The starting design was a 126-residue nanobody modelled against an AlpA family transcriptional regulator, with all three CDR loops touching the target. Effects on binding were inferred from computed structures of the complex, and nothing was measured.

Target: MPNSSQDGDTLINKQTVSFKVGFGKTKLAEMVKNNQFPQPIRFSQNCIRWRLSEVNQWIEEQAATRNIQGGNE

Starting design: QVQLQESGGGLVQAGGSLRLSCAASGNTSNPAAMGWYRQAPGKERELVASIYFNGVTKYADSVKGRFTISRDNAKNTVYLQMNSLKPEDTAVYYCAAAYGYIPLSRFYREESYKYWGQGTQVTVSS

Structure prediction before any mutation:
Amino acid sequence: MPNSSQDGDTLINKQTVSFKVGFGKTKLAEMVKNNQFPQPIRFSQNCIRWRLSEVNQWIEEQAATRNIQGGNE
Amino acid sequence: QVQLQESGGGLVQAGGSLRLSCAASGNTSNPAAMGWYRQAPGKERELVASIYFNGVTKYADSVKGRFTISRDNAKNTVYLQMNSLKPEDTAVYYCAAAYGYIPLSRFYREESYKYWGQGTQVTVSS
């Protein structure tokens, strides 16, 4: 159980994701299509949401890759 | 349906070079990661190199400094430049691709790769 946080998880919409990651909706859709961003959960054709925890983890991973030098694996 | 086509294998003398290519077709989206694995007779298949969508790479220790992985997202193609080849590099080399989002911690793990090529033989003579 790598993360049993007491905060619970939140489902957020595309507008909130766009705000949190700083990319416009068009760029976000391209990233999702190209497997560069967590996939949303589809509740219906026009109702998609992301788990906040997965978006936050993605942000942390991108920040971590700015310092990867290939030395320690 | 995704299909992977390797090319560039063959017979080469020790110290020589080869460049492997692998094109993914059947899906217009870019894979989250692509990589090369190899299997010598009697051995388990092992990672050679993997490359993530953002350019981060992972190499097996035995090939660092000699092999370079790169990708061309416009062509959904991954390349492996193999320099200073040794007889120990003799194996069948398999191209692999991972679709769907893969976290940074898992992009080099074999289980993340759902699509595999047929393999190309690389033989390094002493």
């Amino acid at each position: 159980m790598p993360n049993s946080s007491q905060d619970g998880d939140t489902l957020i919409n595309k507008q909130t994701v766009s705000f949190k990651v700083g990319f416009g909706k068009t760029k976000l859709a391209e990233m999702v299509k190209n497997n560069q961003f967590p996939q949303p959960i589809r509740f219906s054709q026009n109702c998609i949401r992301w788990r906040l925890s997965e978006v936050n983890q993605w942000i942390e991973e991108q920040a971590a890759t700015r310092n990867i030098q290939g030395g320690n694996e | 349906q995704v299909q992977l086509q390797e090319s560039g294998g063959g017979l080469v003398q020790a110290g020589g070079s080869l460049r492997l290519s692998c094109a993914a077709s059947g899906n217009t989206s870019n894979p989250a990661a692509m990589g090369w694995y190899r299997q010598a007779p009697g051995k388990e298949r092992e990672l050679v190199a993997s490359i993530y969508f953002n350019g981060v790479t992972k190499y097996a220790d035995s090939v660092k400094g000699r092999f370079t992985i790169s990708r061309d997202n416009a062509k959904n193609t991954v390349y492996l430049q193999m320099n200073s080849l040794k007889p120990e590099d003799t194996a069948v080399y398999y191209c692999a691709a991972a679709y769907g989002y893969i976290p940074l911690s898992r992009f080099y793990r074999e289980e993340s790769y759902k699509y595999w090529g047929q393999g190309t033989q690389v033989t390094v003579s002493s």

Numbering runs sequentially along each chain, not by an antibody scheme. In CDR1, Ser29 rested on target Lys33, while Asn30 lay against target Asn34 and made backbone hydrogen bonds with it and Asn35. In CDR2, Phe53 covered target Gln36, and Val56 met target Thr65 and Ile68. In CDR3, Gly100 made a backbone hydrogen bond with target Asn35. Tyr101 sat against the target's Gln36, Phe37, Pro38 and Trp58 and hydrogen-bonded to its Glu61. Leu104 lay on a target helix at Glu61 and Thr65, with a backbone hydrogen bond to Glu61. This was the initial working design.

Valine in place of Asn30 with lysine in place of Leu104 was expected to reduce affinity. No reliable pose emerged. Both original residues had combined packing with backbone hydrogen bonds, so either change could have unsettled the interface.

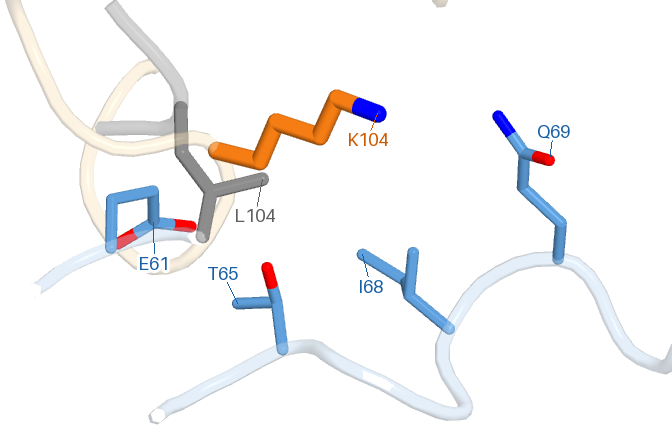
Lysine in place of Leu104 near target Glu61 and Thr65, with the old side chain gray, the new one orange and target residues blue. Only one of the repeated predictions is pictured each time, with dashes for its possible hydrogen bonds; the discussion ignores those that don't recur across predictions.

Leucine in place of Phe53 and tyrosine in place of Val56 also lowered the expected affinity, leaving the placement uncertain. The pair removed a flat ring from target Gln36 and added a bulky one where valine had fitted against target Thr65 and Ile68.

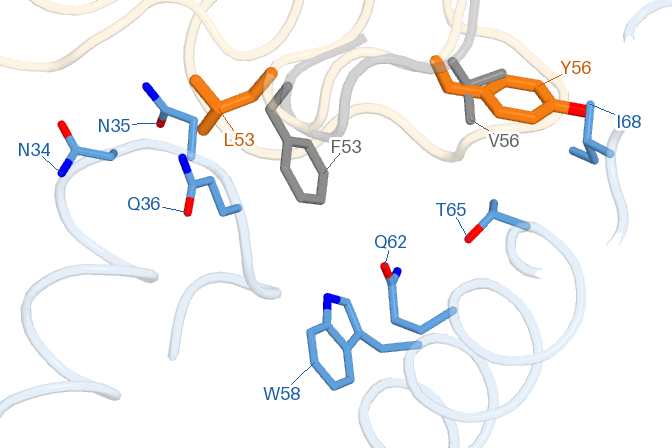
Leucine in place of Phe53 and tyrosine in place of Val56, laid onto the earlier pose near target Gln36, Thr65 and Ile68.

A variant with threonine in place of Asn54, tyrosine in place of Gly100 and glycine in place of Ser105 was predicted to bind more weakly. It had no dependable pose. Asn54 and Ser105 had only grazed the target helix, whereas Gly100 had bonded to target Asn35, but the changes could not be separated.

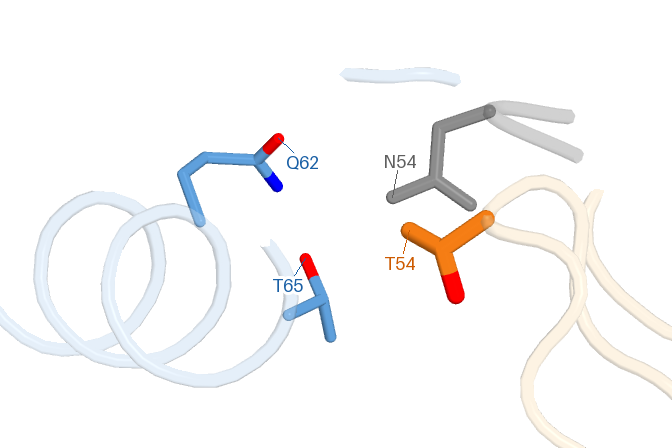
Threonine in place of Asn54 beside target Gln62 and Thr65.

With proline in place of Ser29 and phenylalanine in place of Tyr99, expected affinity fell and the complex was poorly defined. Tyr99 had only brushed target Asn35. Proline restricts the backbone and may have distorted CDR1 beside target Lys33.

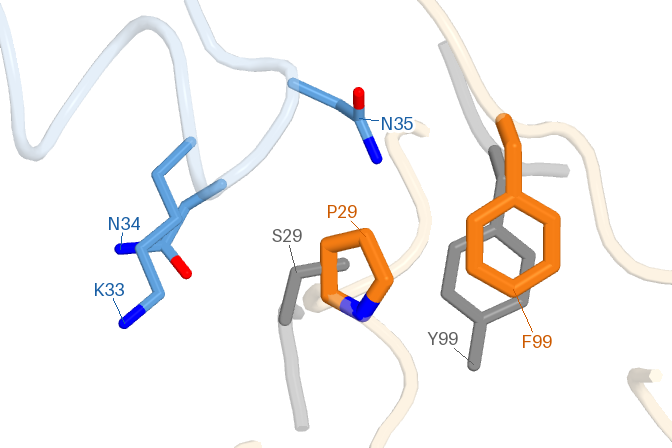
Proline in place of Ser29 and phenylalanine in place of Tyr99 near target Lys33, Asn34 and Asn35.

Aspartate in place of Thr28 and valine in place of Tyr101 were expected to reduce affinity sharply. No convincing pose formed. Thr28 had hardly reached target Lys33, so the likelier cause was that valine was too short to cover target Phe37, Pro38 and Trp58 as the ring had.

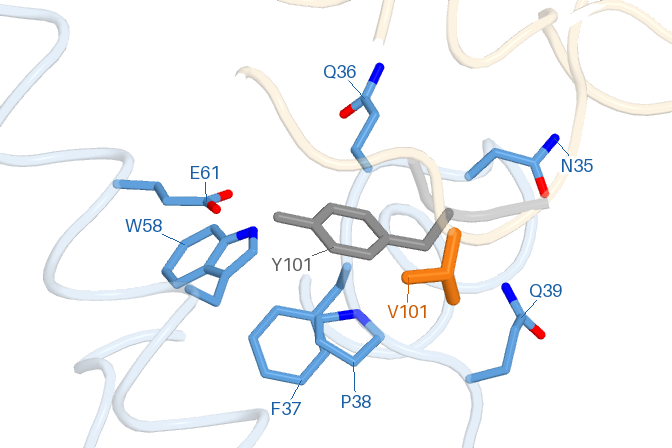
Valine in place of Tyr101, laid onto the earlier pose near target Phe37, Pro38, Trp58 and Glu61.

Glycine in place of Tyr52 plus isoleucine in place of Pro103 weakened predicted binding and left the pose unresolved. Both original residues had merely skimmed target Glu61, and Pro103 also Gln57, so the contacts offered little explanation.

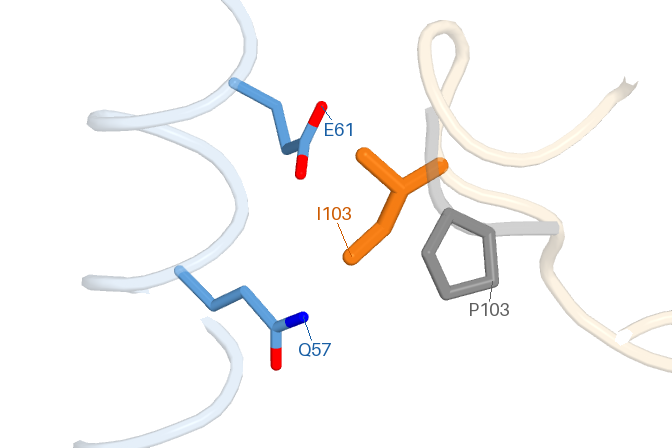
Isoleucine in place of Pro103 beside target Gln57 and Glu61.

Combining valine in place of Asn30, leucine in place of Phe53 and arginine in place of Leu104 was expected to reduce affinity. The variant altered a contact in every CDR and found no trustworthy pose. Any attraction between arginine and target Glu61 was apparently insufficient to compensate.

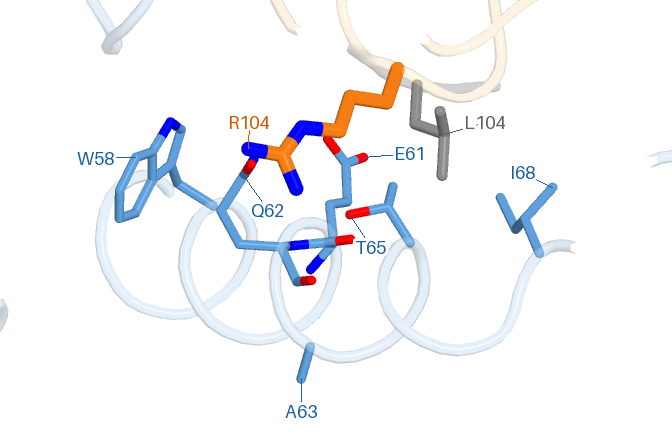
Arginine in place of Leu104, laid onto the earlier pose near target Glu61, Gln62 and Thr65.

Phenylalanine in place of Tyr52 with asparagine in place of Leu104 brought another drop in expected affinity, without a clear pose. The former only removed a peripheral hydroxyl, while the latter put a polar amide where leucine had covered target Glu61 and Thr65, making it the stronger suspect.

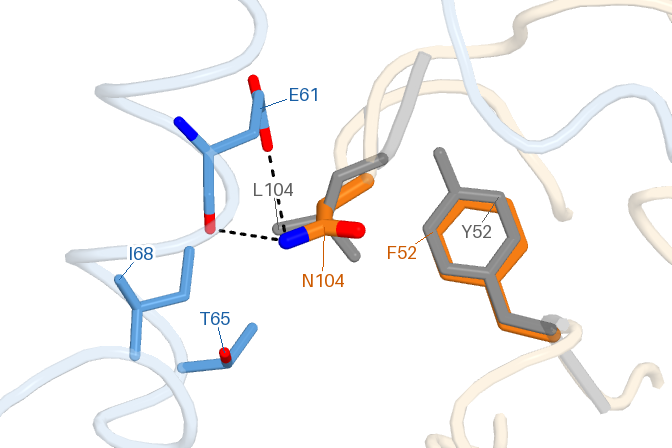
Asparagine in place of Leu104 and phenylalanine in place of Tyr52 near target Glu61 and Thr65.

For serine in place of Thr28, arginine in place of Tyr52 and glutamine in place of Leu104, the prediction was again weaker binding. The placement was unreliable. Of the residues replaced, only leucine had packed firmly, and glutamine may have matched its nonpolar surface poorly.

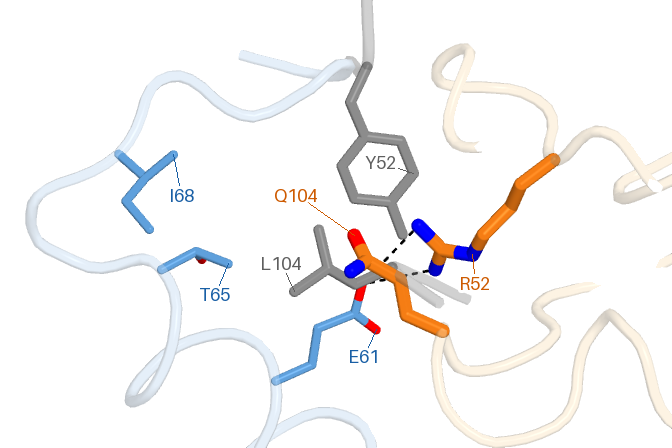
Glutamine in place of Leu104 and arginine in place of Tyr52 near target Glu61 and Thr65.

Glutamine in place of Ser29 and tyrosine in place of Leu104 were expected to reduce affinity too, and gave no settled pose. Each enlarged a side chain already touching the target, at Lys33 and along the helix respectively, so crowding was plausible.

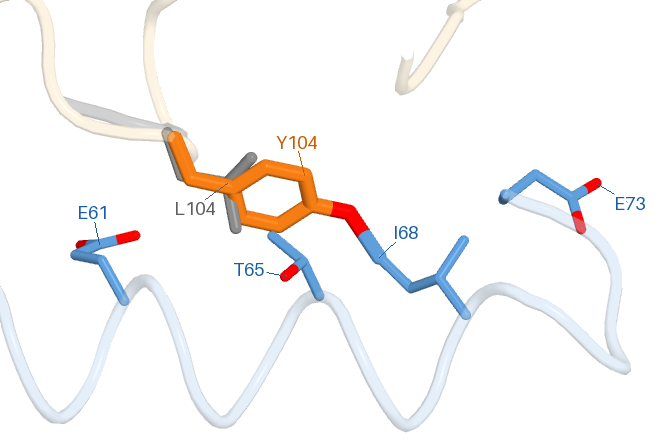
Tyrosine in place of Leu104 near target Glu61, Thr65 and Ile68.

Glycine in place of Ser29 and valine in place of Leu104 left expected affinity about the same. Gly29 only brushed target Lys33, Asn34 and Asn35. Val104 kept the packing on target Thr65 but lost the contacts with Glu61, suggesting that a compact aliphatic group was adequate here. The working design remained the starting one.

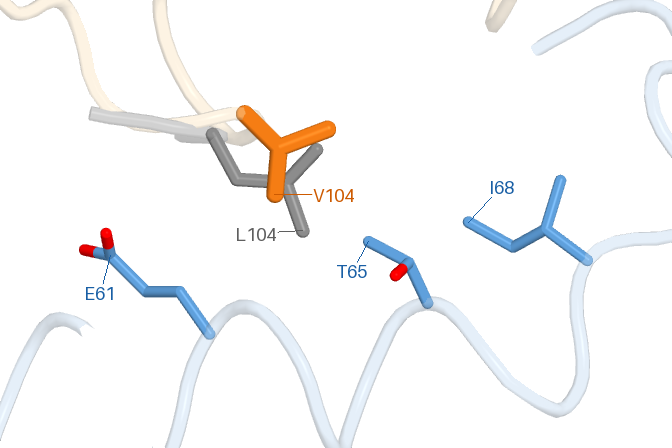
Valine in place of Leu104 near target Glu61 and Thr65.

Phenylalanine in place of Tyr101 together with valine in place of Pro103 was expected to enhance affinity greatly. Phe101 retained the packing on target Gln36, Phe37, Pro38 and Trp58 while giving up the hydrogen bond to Glu61. Val103, like the proline, just grazed target Gln57 and Glu61. A fully nonpolar ring may have suited the patch better, or replacing proline may have relaxed CDR3. Both changes entered the working design.

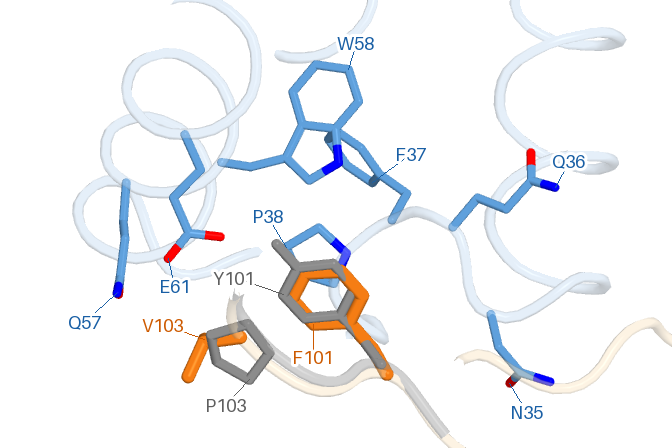
Phenylalanine in place of Tyr101 and valine in place of Pro103 near target Phe37, Pro38, Gln57, Trp58 and Glu61.

Aspartate in place of Ser29 with serine in place of Asn30 cut expected affinity steeply. Although aspartate might in principle have paired with target Lys33, no credible pose appeared. The changes may have disturbed the CDR1 segment that bonded to target Asn34 and Asn35.

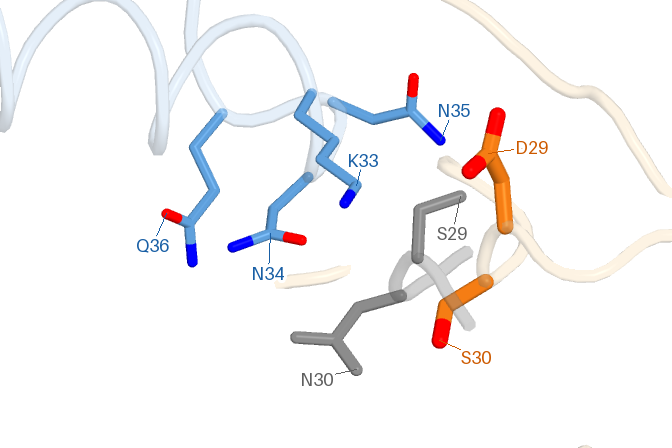
Serine in place of Asn30 and aspartate in place of Ser29 near target Lys33, Asn34 and Asn35.

Lysine in place of Thr57 and leucine in place of Phe101 were predicted to weaken binding greatly, and the pose became uncertain. Thr57 had only brushed the target's tail at Gly71 and Asn72. That pointed toward position 101, where leucine preserved hydrophobicity but lacked the ring's broad face.

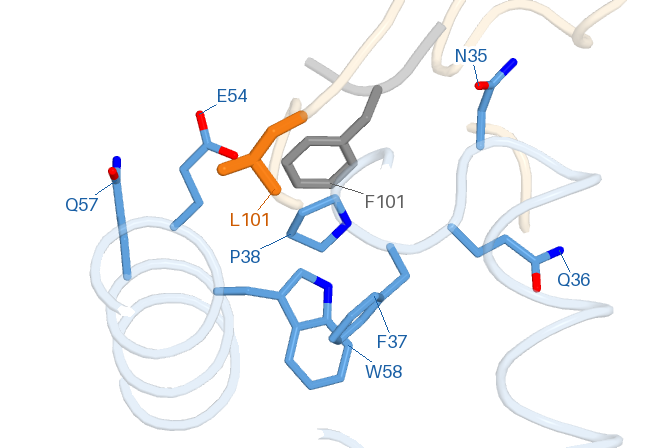
Leucine in place of Phe101 near target Phe37, Pro38 and Trp58.

Serine in place of Asn30 and serine in place of Tyr99 were expected to reduce affinity. Ser30 kept the backbone bonds to target Asn34 and Asn35 but no longer packed on Asn34, and Ser99 lost its light touch on Asn35. Nearby, Ser29 traded packing on target Lys33 for a hydrogen bond to its backbone, and Gly100 lost its bond to target Asn35. The smaller side chains seemed to loosen this edge of the interface.

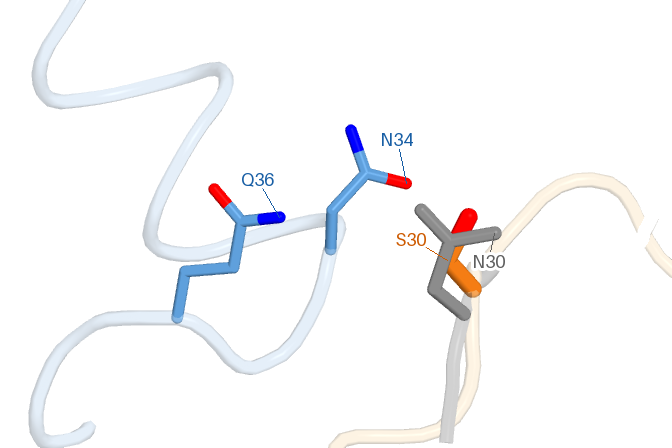
Serine in place of Asn30 beside target Asn34 and Gln36.

With isoleucine in place of Ala32, glutamate in place of Gly100 and tyrosine in place of Phe101, expected affinity dropped far below the working design's. No reliable pose remained. Positions 32 and 100 both bordered target Asn35 and gained bulk or charge, so the restored hydroxyl at 101 could not be blamed alone.

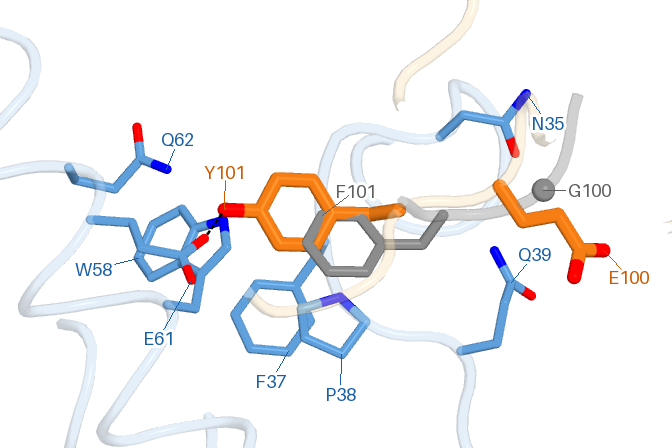
Tyrosine in place of Phe101 and glutamate in place of Gly100 near target Asn35, Pro38, Trp58 and Glu61.

Arginine in place of Asn30 and arginine in place of Gly100 were expected to enhance affinity. Arg30 preserved the backbone bonds to target Asn34 and Asn35 and the packing on Asn34. Arg100 lost glycine's bond and only grazed target Asn35 and Gln39, but Phe101 now packed on Asn35 as well. Neither arginine showed a salt bridge, so the benefit may have come from better seating of the ring. Both changes were carried forward.

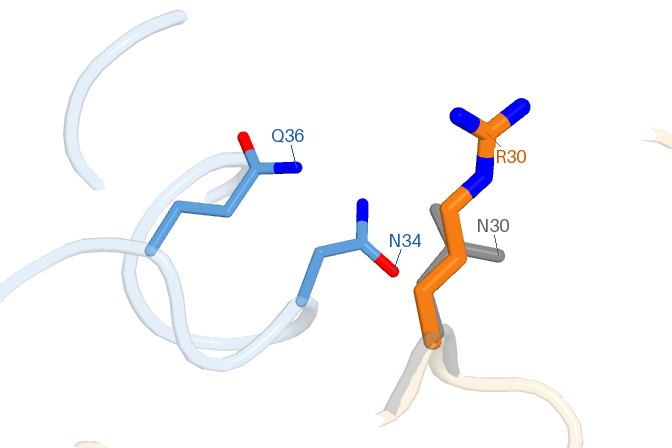
Arginine in place of Asn30 beside target Asn34 and Gln36.

Histidine in place of Arg30, glutamine in place of Arg100 and histidine in place of Phe101 produced a large fall in expected affinity. His30 kept arginine's contacts, and Gln100 still brushed target Asn35. His101, however, held only target Phe37 and Pro38, losing Asn35, Gln36 and Trp58. Its smaller, more polar ring was the most likely cause.

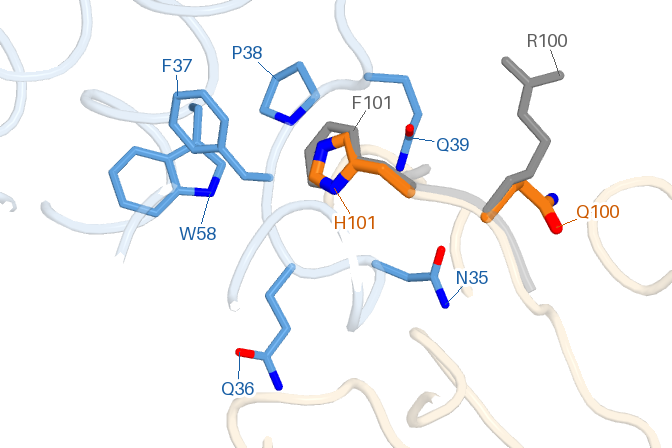
Histidine in place of Phe101 and glutamine in place of Arg100 near target Asn35, Phe37, Pro38 and Trp58.

Aspartate in place of Thr28, leucine in place of Ala98 and asparagine in place of Ser112 raised the expected affinity. Asp28 lightly touched target Lys33, as threonine had, and also Asn34. Positions 98 and 112 made no persistent target contact before or after. Attraction to the lysine or better support for CDR3 was possible, but the contacts did not settle it. All three changes joined the working design.

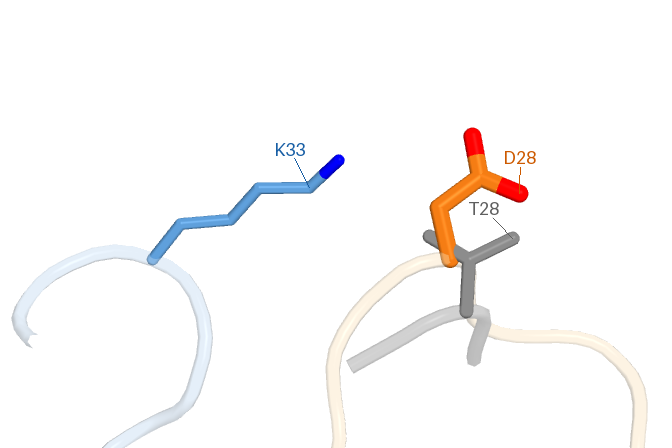
Aspartate in place of Thr28 beside target Lys33.

That variant was the best overall, with a confidently modelled interface and an expected affinity far above the start. It carried Asp28, Arg30, Leu98, Arg100, Phe101, Val103 and Asn112. In its predicted complex, Ala32 also packed on target Asn35, Val103 packed on target Gln57, and Asn54 hydrogen-bonded to target Thr65.

Final design: QVQLQESGGGLVQAGGSLRLSCAASGNDSRPAAMGWYRQAPGKERELVASIYFNGVTKYADSVKGRFTISRDNAKNTVYLQMNSLKPEDTAVYYCAALYRFIVLSRFYREENYKYWGQGTQVTVSS

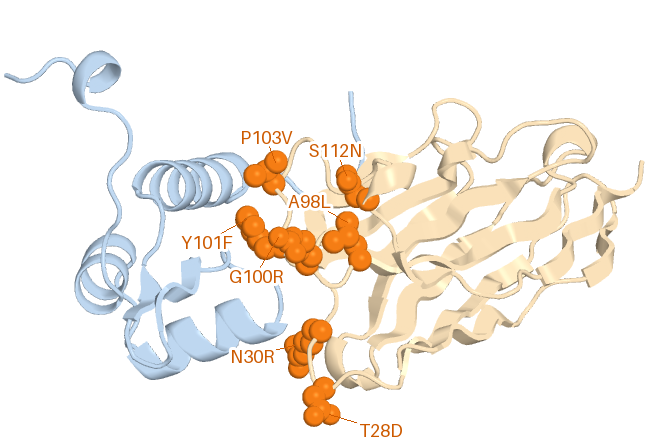
The whole final complex, with the target pale blue, the binder pale orange and side chains that differ from the start as orange spheres.

For this target, the predictions favored a nonpolar aromatic ring at binder position 101, spanning target Asn35 through Pro38 and Trp58. Valine, leucine and histidine there all accompanied large predicted losses. At binder position 104 they favored leucine or valine against target Thr65, over charged, polar or aromatic replacements. At position 30 they favored intact backbone bonds to target Asn34 and Asn35 with a side chain able to pack on Asn34, as arginine did, and disfavored variants carrying valine or serine. Position 29 appeared best kept small and uncharged beside target Lys33, with Phe53 and Val56 retained over target Gln36 and Thr65. Because every variant combined changes, these preferences remained inferences about the individual positions.